The target is a hemerythrin-like domain-containing protein from Sandaracinus amylolyticus.

Target sequence: MRRSDQFRRQHQELQELAVEIGTHLRVEVLEQDASVCRRLVARFAGKLRVHAAMENDALYPELLRHDDPQVRQLAERLVRELGPVYEGFDAYEARWSSAHAISIEPRAFVVSTLETFEMLRRRMATENKQLYPVVDALVR

Starting minibinder: MEEKKIERLEERIEYMKAIIIFMARMFKDADDNPKTEQNFKKAVNAQRKAYARLARALRRAKRRAR

Co-folded model of the target and the binder:
Amino acid sequence: MRRSDQFRRQHQELQELAVEIGTHLRVEVLEQDASVCRRLVARFAGKLRVHAAMENDALYPELLRHDDPQVRQLAERLVRELGPVYEGFDAYEARWSSAHAISIEPRAFVVSTLETFEMLRRRMATENKQLYPVVDALVR
Amino acid sequence: MEEKKIERLEERIEYMKAIIIFMARMFKDADDNPKTEQNFKKAVNAQRKAYARLARALRRAKRRAR
């Protein structure tokens, strides 16, 4: 229906998985066994990377060369802002790369997860509110 | 001994609060999906109940420490 529908569904899948990760952020459980939580983070990371690749391949190139300078300026800003978001998530995943790494610093993992995923939540909201309506308006 | 128990309960409560806020924000941003909405509400409600139990345990521990 809308060109952005697939991207919005991907956000919903990421958001659902983020809530599921939230249900596993109990320090005493992570100390004993963080393997379920680590697998959920890995699954989130995989879905996020596919989502990002699709936006970079399918949406941003068209917007960056669009005739309307307001569309180009929006795309340029949103692409510029993506770098820190993905760099932050990559650092997060590298720090928490195994169940063992989580289990020896579970408090730091909880704080890091809440901060990183709040950053991702805000980015997805920006895309839903600013990017995708522009994308949908371009279709004829 | 009792001071350590109070400190651990306070820590658990602060983490539970932060986690509830995170899940609620993520749920608020999600588009309507009846299955997703039901699952989010169940998870948030279970965490709120656990938070209430911990808050009660903390009040009891503080009374015993007096």

Every structure and outcome described here comes from computer prediction, and none has been measured.

## Design 1

Problem: What does R25M, in the binder's first helix, do to the starting design?

Solution: It is predicted to bind worse. Arg25 forms a salt bridge with target Glu118 and rests against target Arg121, despite their like charges. Methionine keeps the Arg121 contact but cannot pair with glutamate, which may contribute to the decline.

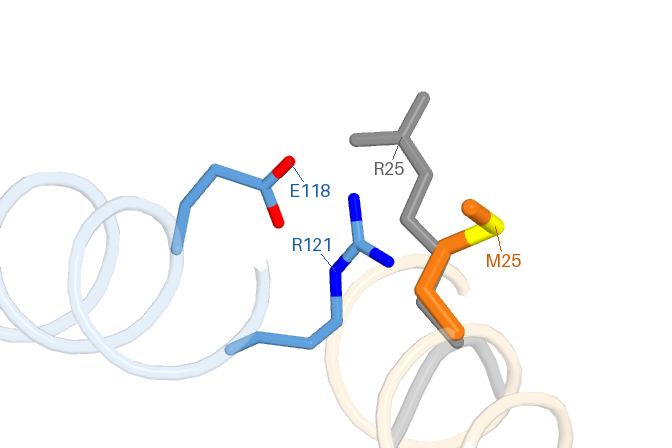
R25M beside target Glu118 and Arg121, with the old side chain gray, the new one orange and target residues blue. Only one of the repeated predictions is pictured each time, with dashes for its possible hydrogen bonds; the text goes by what most predictions agree on, which may be fewer bonds.

## Design 2

Problem: How does the starting design fare with F22V + D29Y, both in helix 1?

Solution: It scores far lower, and the model cannot place the binder reliably. Phe22 originally lies against target Ala18, Leu114 and Phe117, while Asp29 forms a salt bridge with target Arg121. Losing either the ring or the charge could be responsible.

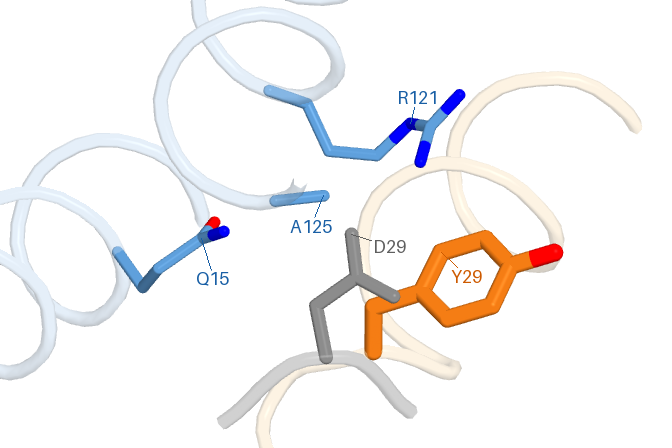
D29Y with target Gln15, Arg121 and Ala125.

## Design 3

Problem: I19T + F40W alters both binder helices. What follows?

Solution: The design scores level with the start. Thr19 keeps isoleucine's contact with target Leu25 and trades Gly22 for Leu114. Trp40 meets target Gln15 and Glu16 as phenylalanine does, but loses Val19. Binder Arg25 also loses its salt bridge, with no net penalty.

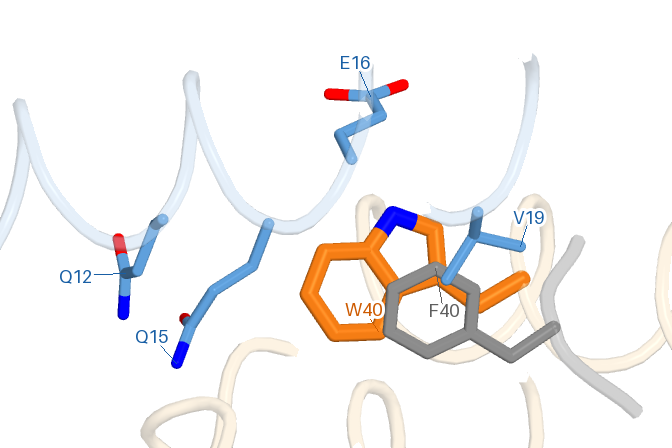
F40W with target Gln12, Gln15, Glu16 and Val19.

## Design 4

Problem: What happens when neighbouring helix 1 residues change in A18V + I19M?

Solution: Predicted binding is far worse than at the start, with no dependable bound arrangement. Binder Ala18 only grazes target Leu114, and Ile19 sits against target Gly22 and Leu25. Extra bulk or altered shape may disturb this fit, but neither substitution can be singled out.

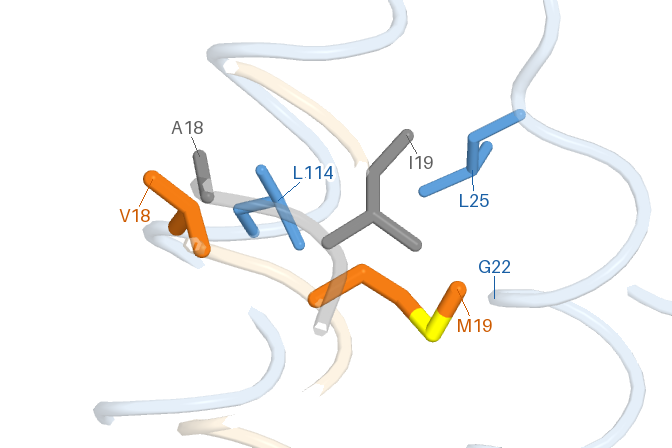
A18V + I19M with target Gly22, Leu25 and Leu114.

## Design 5

Problem: How does R25W compare with the starting design?

Solution: It scores far below it, and its placement becomes uncertain. Tryptophan gives up the charge that pairs with target Glu118, and its broad, rigid ring may fit poorly beside target Arg121.

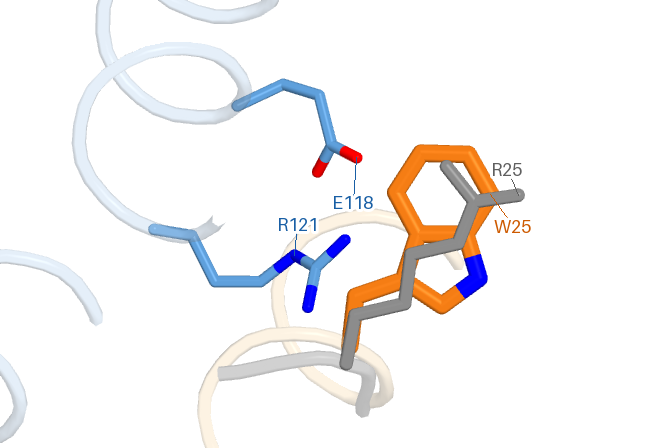
R25W with target Glu118 and Arg121.

## Design 6

Problem: What is the effect of M26F + D32S, in helix 1 and the following loop?

Solution: The modelled interface improves, making this the best design so far. Phe26 retains methionine's contacts with target Gln15, Ala18 and Arg121 and exchanges Val19 for Phe117, whose ring is a plausible aromatic partner. Ser32, like aspartate, only brushes target Gln12. Elsewhere, binder Asp31 gains a backbone hydrogen bond to Gln12, and binder Met16 reaches target Arg26. The substitutions share the credit, and both carry forward.

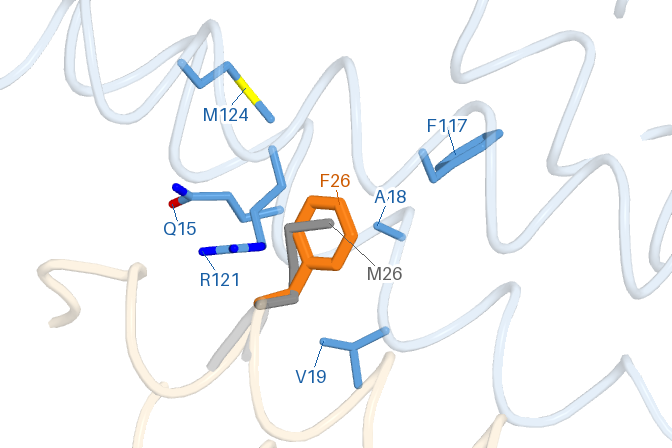
M26F with target Gln15, Ala18, Val19, Phe117, Arg121 and Met124.

## Design 7

Problem: How does the best design so far respond to E11V + D29E in helix 1?

Solution: The modelled interface deteriorates. Glu11 forms a salt bridge with target Arg107, which the short, neutral valine scarcely reaches. Glu29 preserves aspartate's bridge to target Arg121, though binder Asp31 loses its hydrogen bond. The missing Arg107 pairing is a plausible cause, but it is not tested alone.

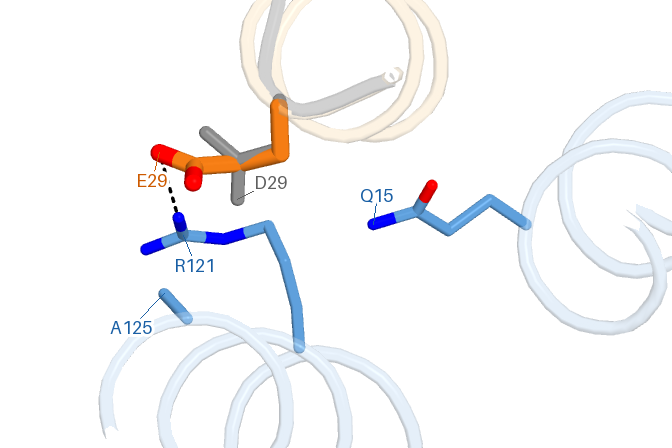
D29E with target Gln15, Arg121 and Ala125.

## Design 8

Problem: What does I19T do by itself?

Solution: The result scores about the same as the best design so far and is not retained. Threonine loses target Gly22 but still meets Leu25. It branches near the backbone as isoleucine does, which may preserve enough of the fit.

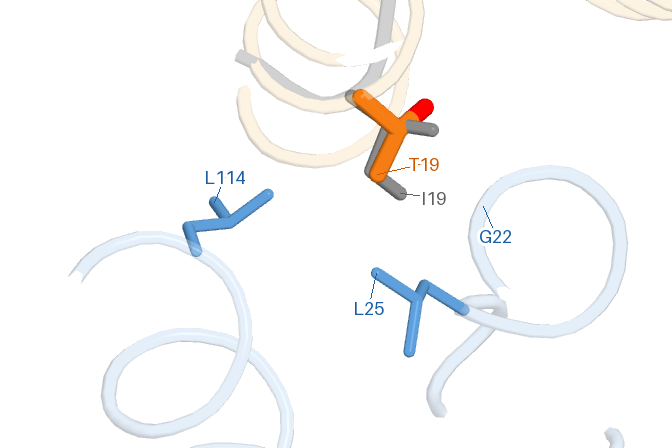
I19T with target Gly22, Leu25 and Leu114.

## Design 9

Problem: What comes of Y15W + M23Y, both in helix 1?

Solution: The design is predicted to bind far worse than the best so far, and no credible complex emerges. Tyr15 normally rests on target Arg107 and Val110, and Met23 on target Val19, Gly22 and Thr23. Either bulkier replacement might crowd the target helix it faces.

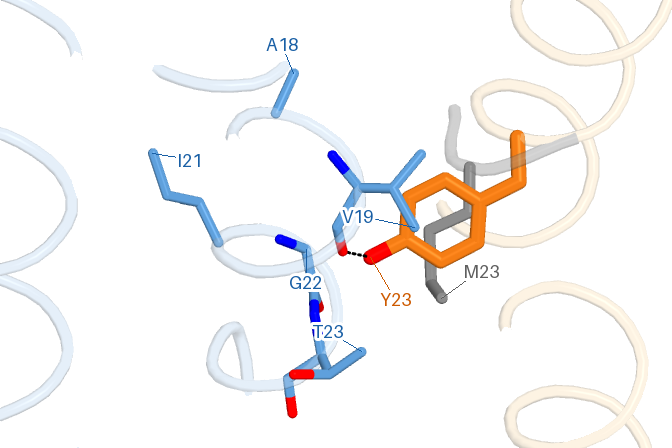
M23Y with target Ala18, Val19, Ile21, Gly22 and Thr23.

## Design 10

Problem: F22I exchanges one hydrophobic side chain for another. How does it fare?

Solution: It scores far below the best design so far, with no trustworthy placement. Binder Phe22 spans target Ala18, Gly22, Leu114 and Phe117, joining two helices. The shorter isoleucine, branched near the backbone, probably cannot fill that space in the same way.

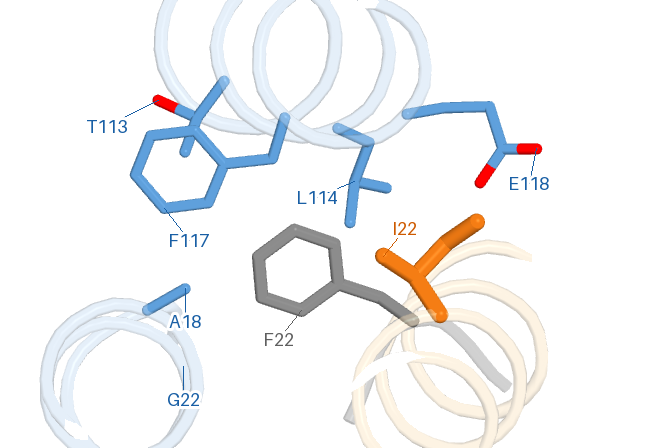
F22I with target Ala18, Gly22, Thr113, Leu114, Phe117 and Glu118.

## Design 11

Problem: What does F40M do in helix 2?

Solution: Predicted binding is far better, and this becomes the best design so far. Methionine touches target Glu16 and Val19 just as phenylalanine does, so its contacts alone do not explain the gain. Its flexibility may let the binder settle more comfortably: binder Ser32 now hydrogen-bonds to Glu16, and Tyr15 reaches target Val27. Met40 carries forward.

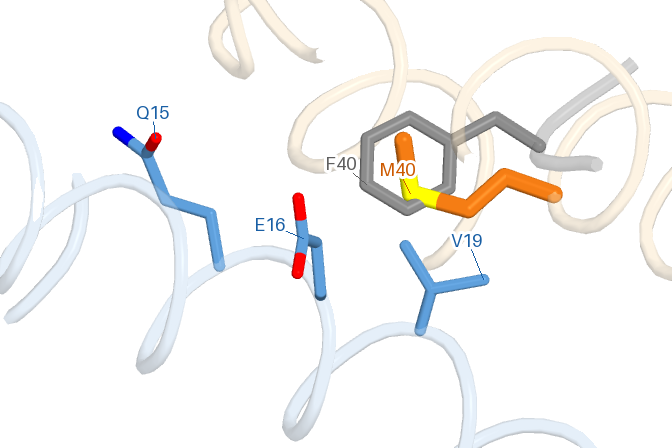
F40M with target Gln15, Glu16 and Val19.

## Design 12

Problem: What is the outcome of F27H + D31V, in helix 1 and the loop?

Solution: The design scores below the best so far. His27, like phenylalanine, only skims target Val19. Val31 has no stable target contact, whereas Asp31 makes a backbone hydrogen bond to target Gln12. Binder Ser32 also loses its bond to target Glu16. The loop may have shifted, though either substitution could be responsible.

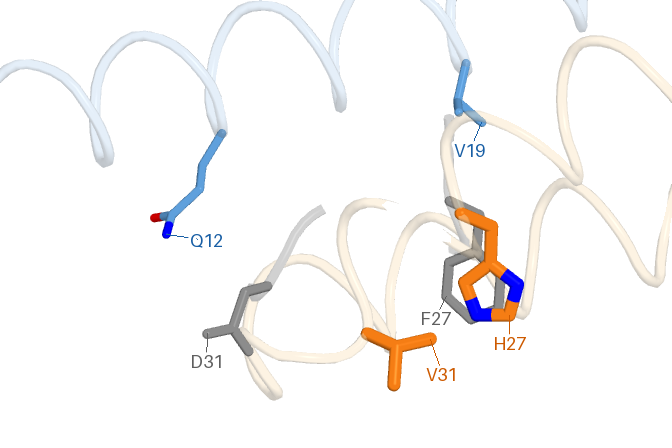
F27H + D31V with target Gln12 and Val19.

## Design 13

Problem: How does F22M + R25A compare with the best design so far?

Solution: Predicted binding is essentially unchanged, and neither substitution is kept. Met22 loses target Ala18 and Gly22 but still reaches Leu114 and Phe117, perhaps because it is long and unbranched. Ala25 touches target Arg121 without bridging to Glu118. That bridge is therefore dispensable here, and lost charge may not fully explain the effects of R25M and R25W.

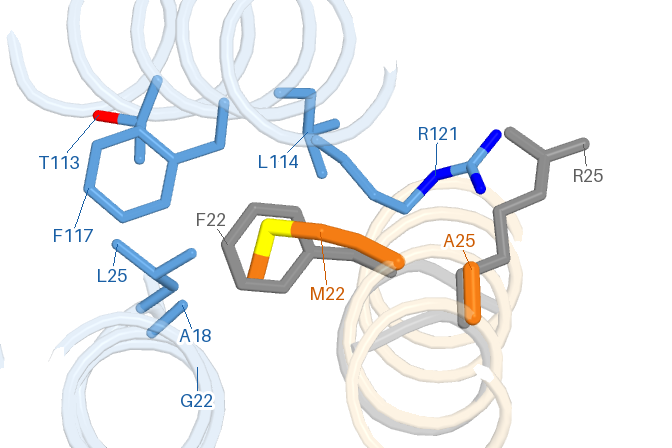
F22M + R25A with target Ala18, Gly22, Leu25, Thr113, Leu114, Phe117 and Arg121.

## Design 14

Problem: What does A43V + Q47E bring to helix 2?

Solution: It scores on a par with the best design so far and is set aside. Val43, like alanine, hardly meets target Thr23. Glu47 turns glutamine's glancing contact with target Arg26 into a salt bridge, but an exposed charge pair may offer little advantage over contact with water.

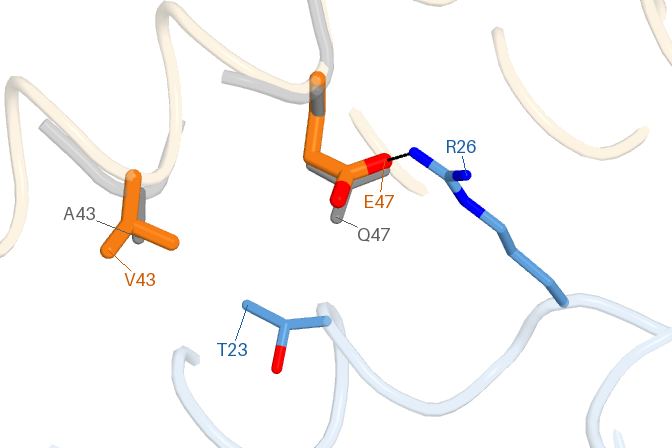
A43V + Q47E with target Thr23 and Arg26.

## Design 15

Problem: What happens with A43Q?

Solution: The modelled interface is about as good as that of the best design so far, so Ala43 stays. The longer glutamine rests against target Thr23, which alanine only grazes. This contact seems too peripheral to matter much.

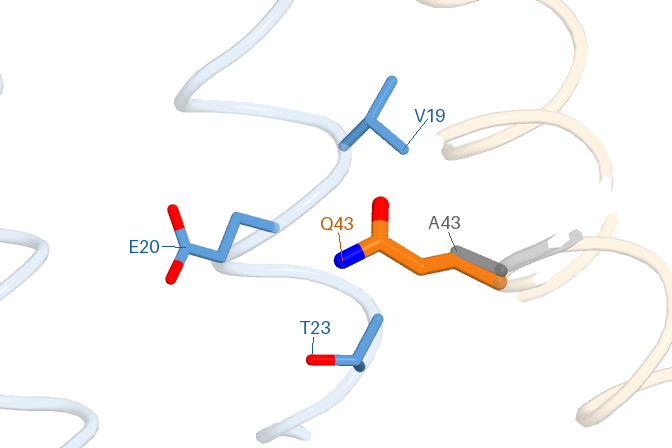
A43Q with target Val19, Glu20 and Thr23.

## Design 16

Problem: How does F22V fare on its own?

Solution: It is predicted to bind worse than the best design so far. Valine keeps target Leu114 but loses Ala18, Gly22 and Phe117, and binder Ile19 gains contacts with target Val110 and Leu114. Taken with the isoleucine and methionine results, this suggests that position 22 needs the reach to meet target Phe117.

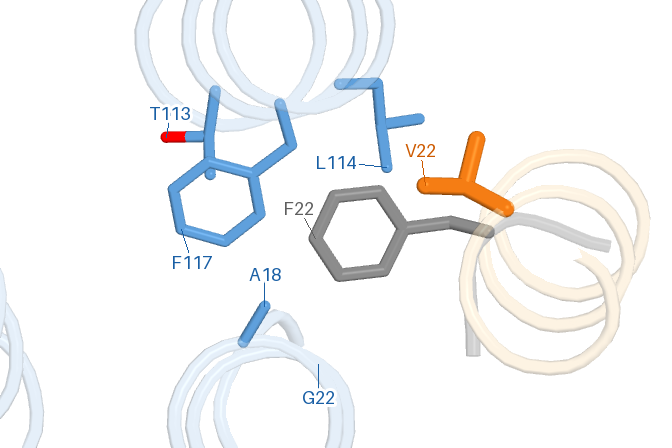
F22V with target Ala18, Gly22, Thr113, Leu114 and Phe117.

## Design 17

Problem: M23Q + Q47S changes a residue in each helix. What results?

Solution: The design roughly ties with the best so far and is not adopted. Gln23 keeps methionine's contact with target Gly22, loses Thr23, and meets Val19, hydrogen-bonding to its backbone. That bond may offset the cost of a polar group here. Ser47, like glutamine, stays on the fringe of target Thr23 and Arg26.

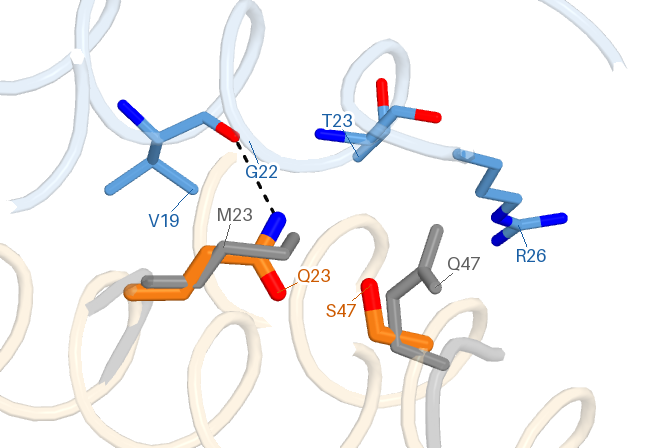
M23Q + Q47S with target Val19, Gly22, Thr23 and Arg26.

## Design 18

Problem: What is the effect of F27L + A43P, in helices 1 and 2?

Solution: It scores much like the best design so far, which stays in place. Leu27 loses phenylalanine's faint contact with target Val19, while Pro43, a potential helix breaker, settles against that valine. Binder Asp31 and Ser32 lose their hydrogen bonds as Asn39 gains one to target Glu16, suggesting that these polar contacts can be traded.

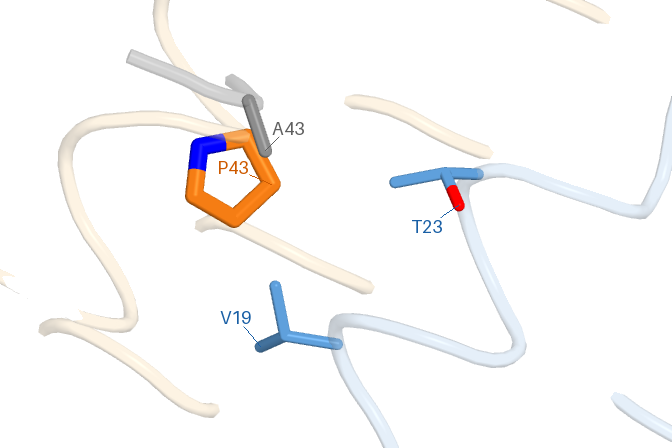
A43P with target Val19 and Thr23.

## Design 19

Problem: What does A30L do in the binder's loop?

Solution: The modelled interface deteriorates sharply relative to the best design so far. Leucine lies against target Gln15, which alanine only brushes, so the contacts do not explain the drop. The larger side chain may strain the loop.

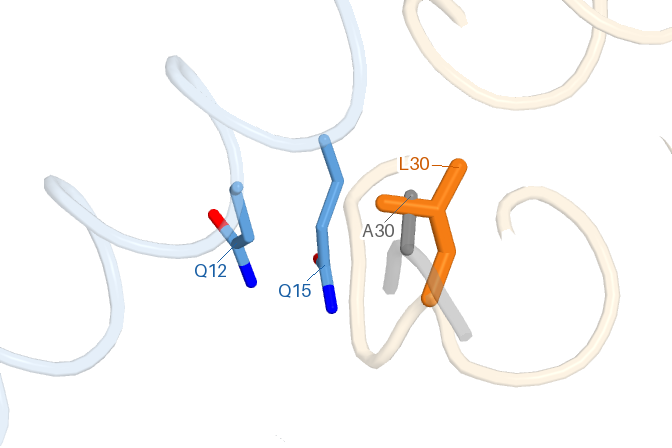
A30L with target Gln12 and Gln15.

## What the predictions favor

The best design overall is design 11, carrying M26F + D32S + F40M. It scores far above the start, with a confidently modelled interface.

Final sequence: MEEKKIERLEERIEYMKAIIIFMARFFKDADSNPKTEQNMKKAVNAQRKAYARLARALRRAKRRAR

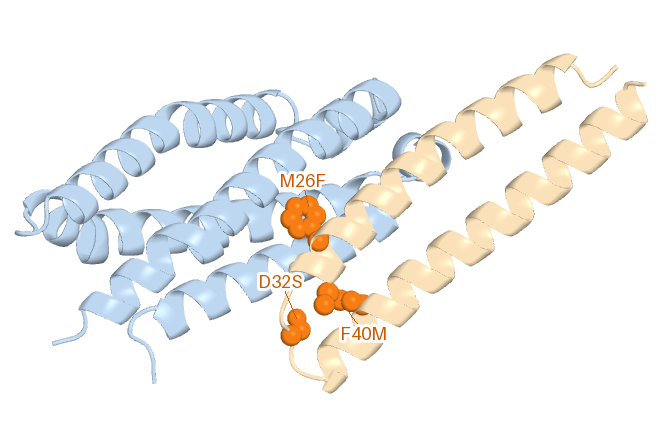
The final complex, with the target pale blue, the binder pale orange and side chains that differ from the start as orange spheres.

The predictions favor a hydrophobic centre on binder helix 1. Position 22 suits phenylalanine, which reaches target Leu114 and Phe117; methionine is tolerated alongside R25A. Phe26 also meets target Phe117 and is favored together with Ser32. On helix 2, the clearest single gain comes from flexible Met40 against target Glu16 and Val19.

Around this centre, the best design keeps Tyr15 on target Val110, Ile19 on target Leu25 and Met23 on target Gly22, although threonine at 19 and glutamine at 23 appear acceptable. Binder Glu11 and Asp29 complement target Arg107 and Arg121, while binder Arg25 pairs helpfully, but not indispensably, with target Glu118. Added contacts from binder positions 43 and 47 bring no predicted gain.

The predictions disfavor valine or isoleucine at binder position 22, methionine or tryptophan at 25, and leucine at 30. They also count against A18V + I19M, Y15W + M23Y, E11V + D29E and F27H + D31V, though only as pairs.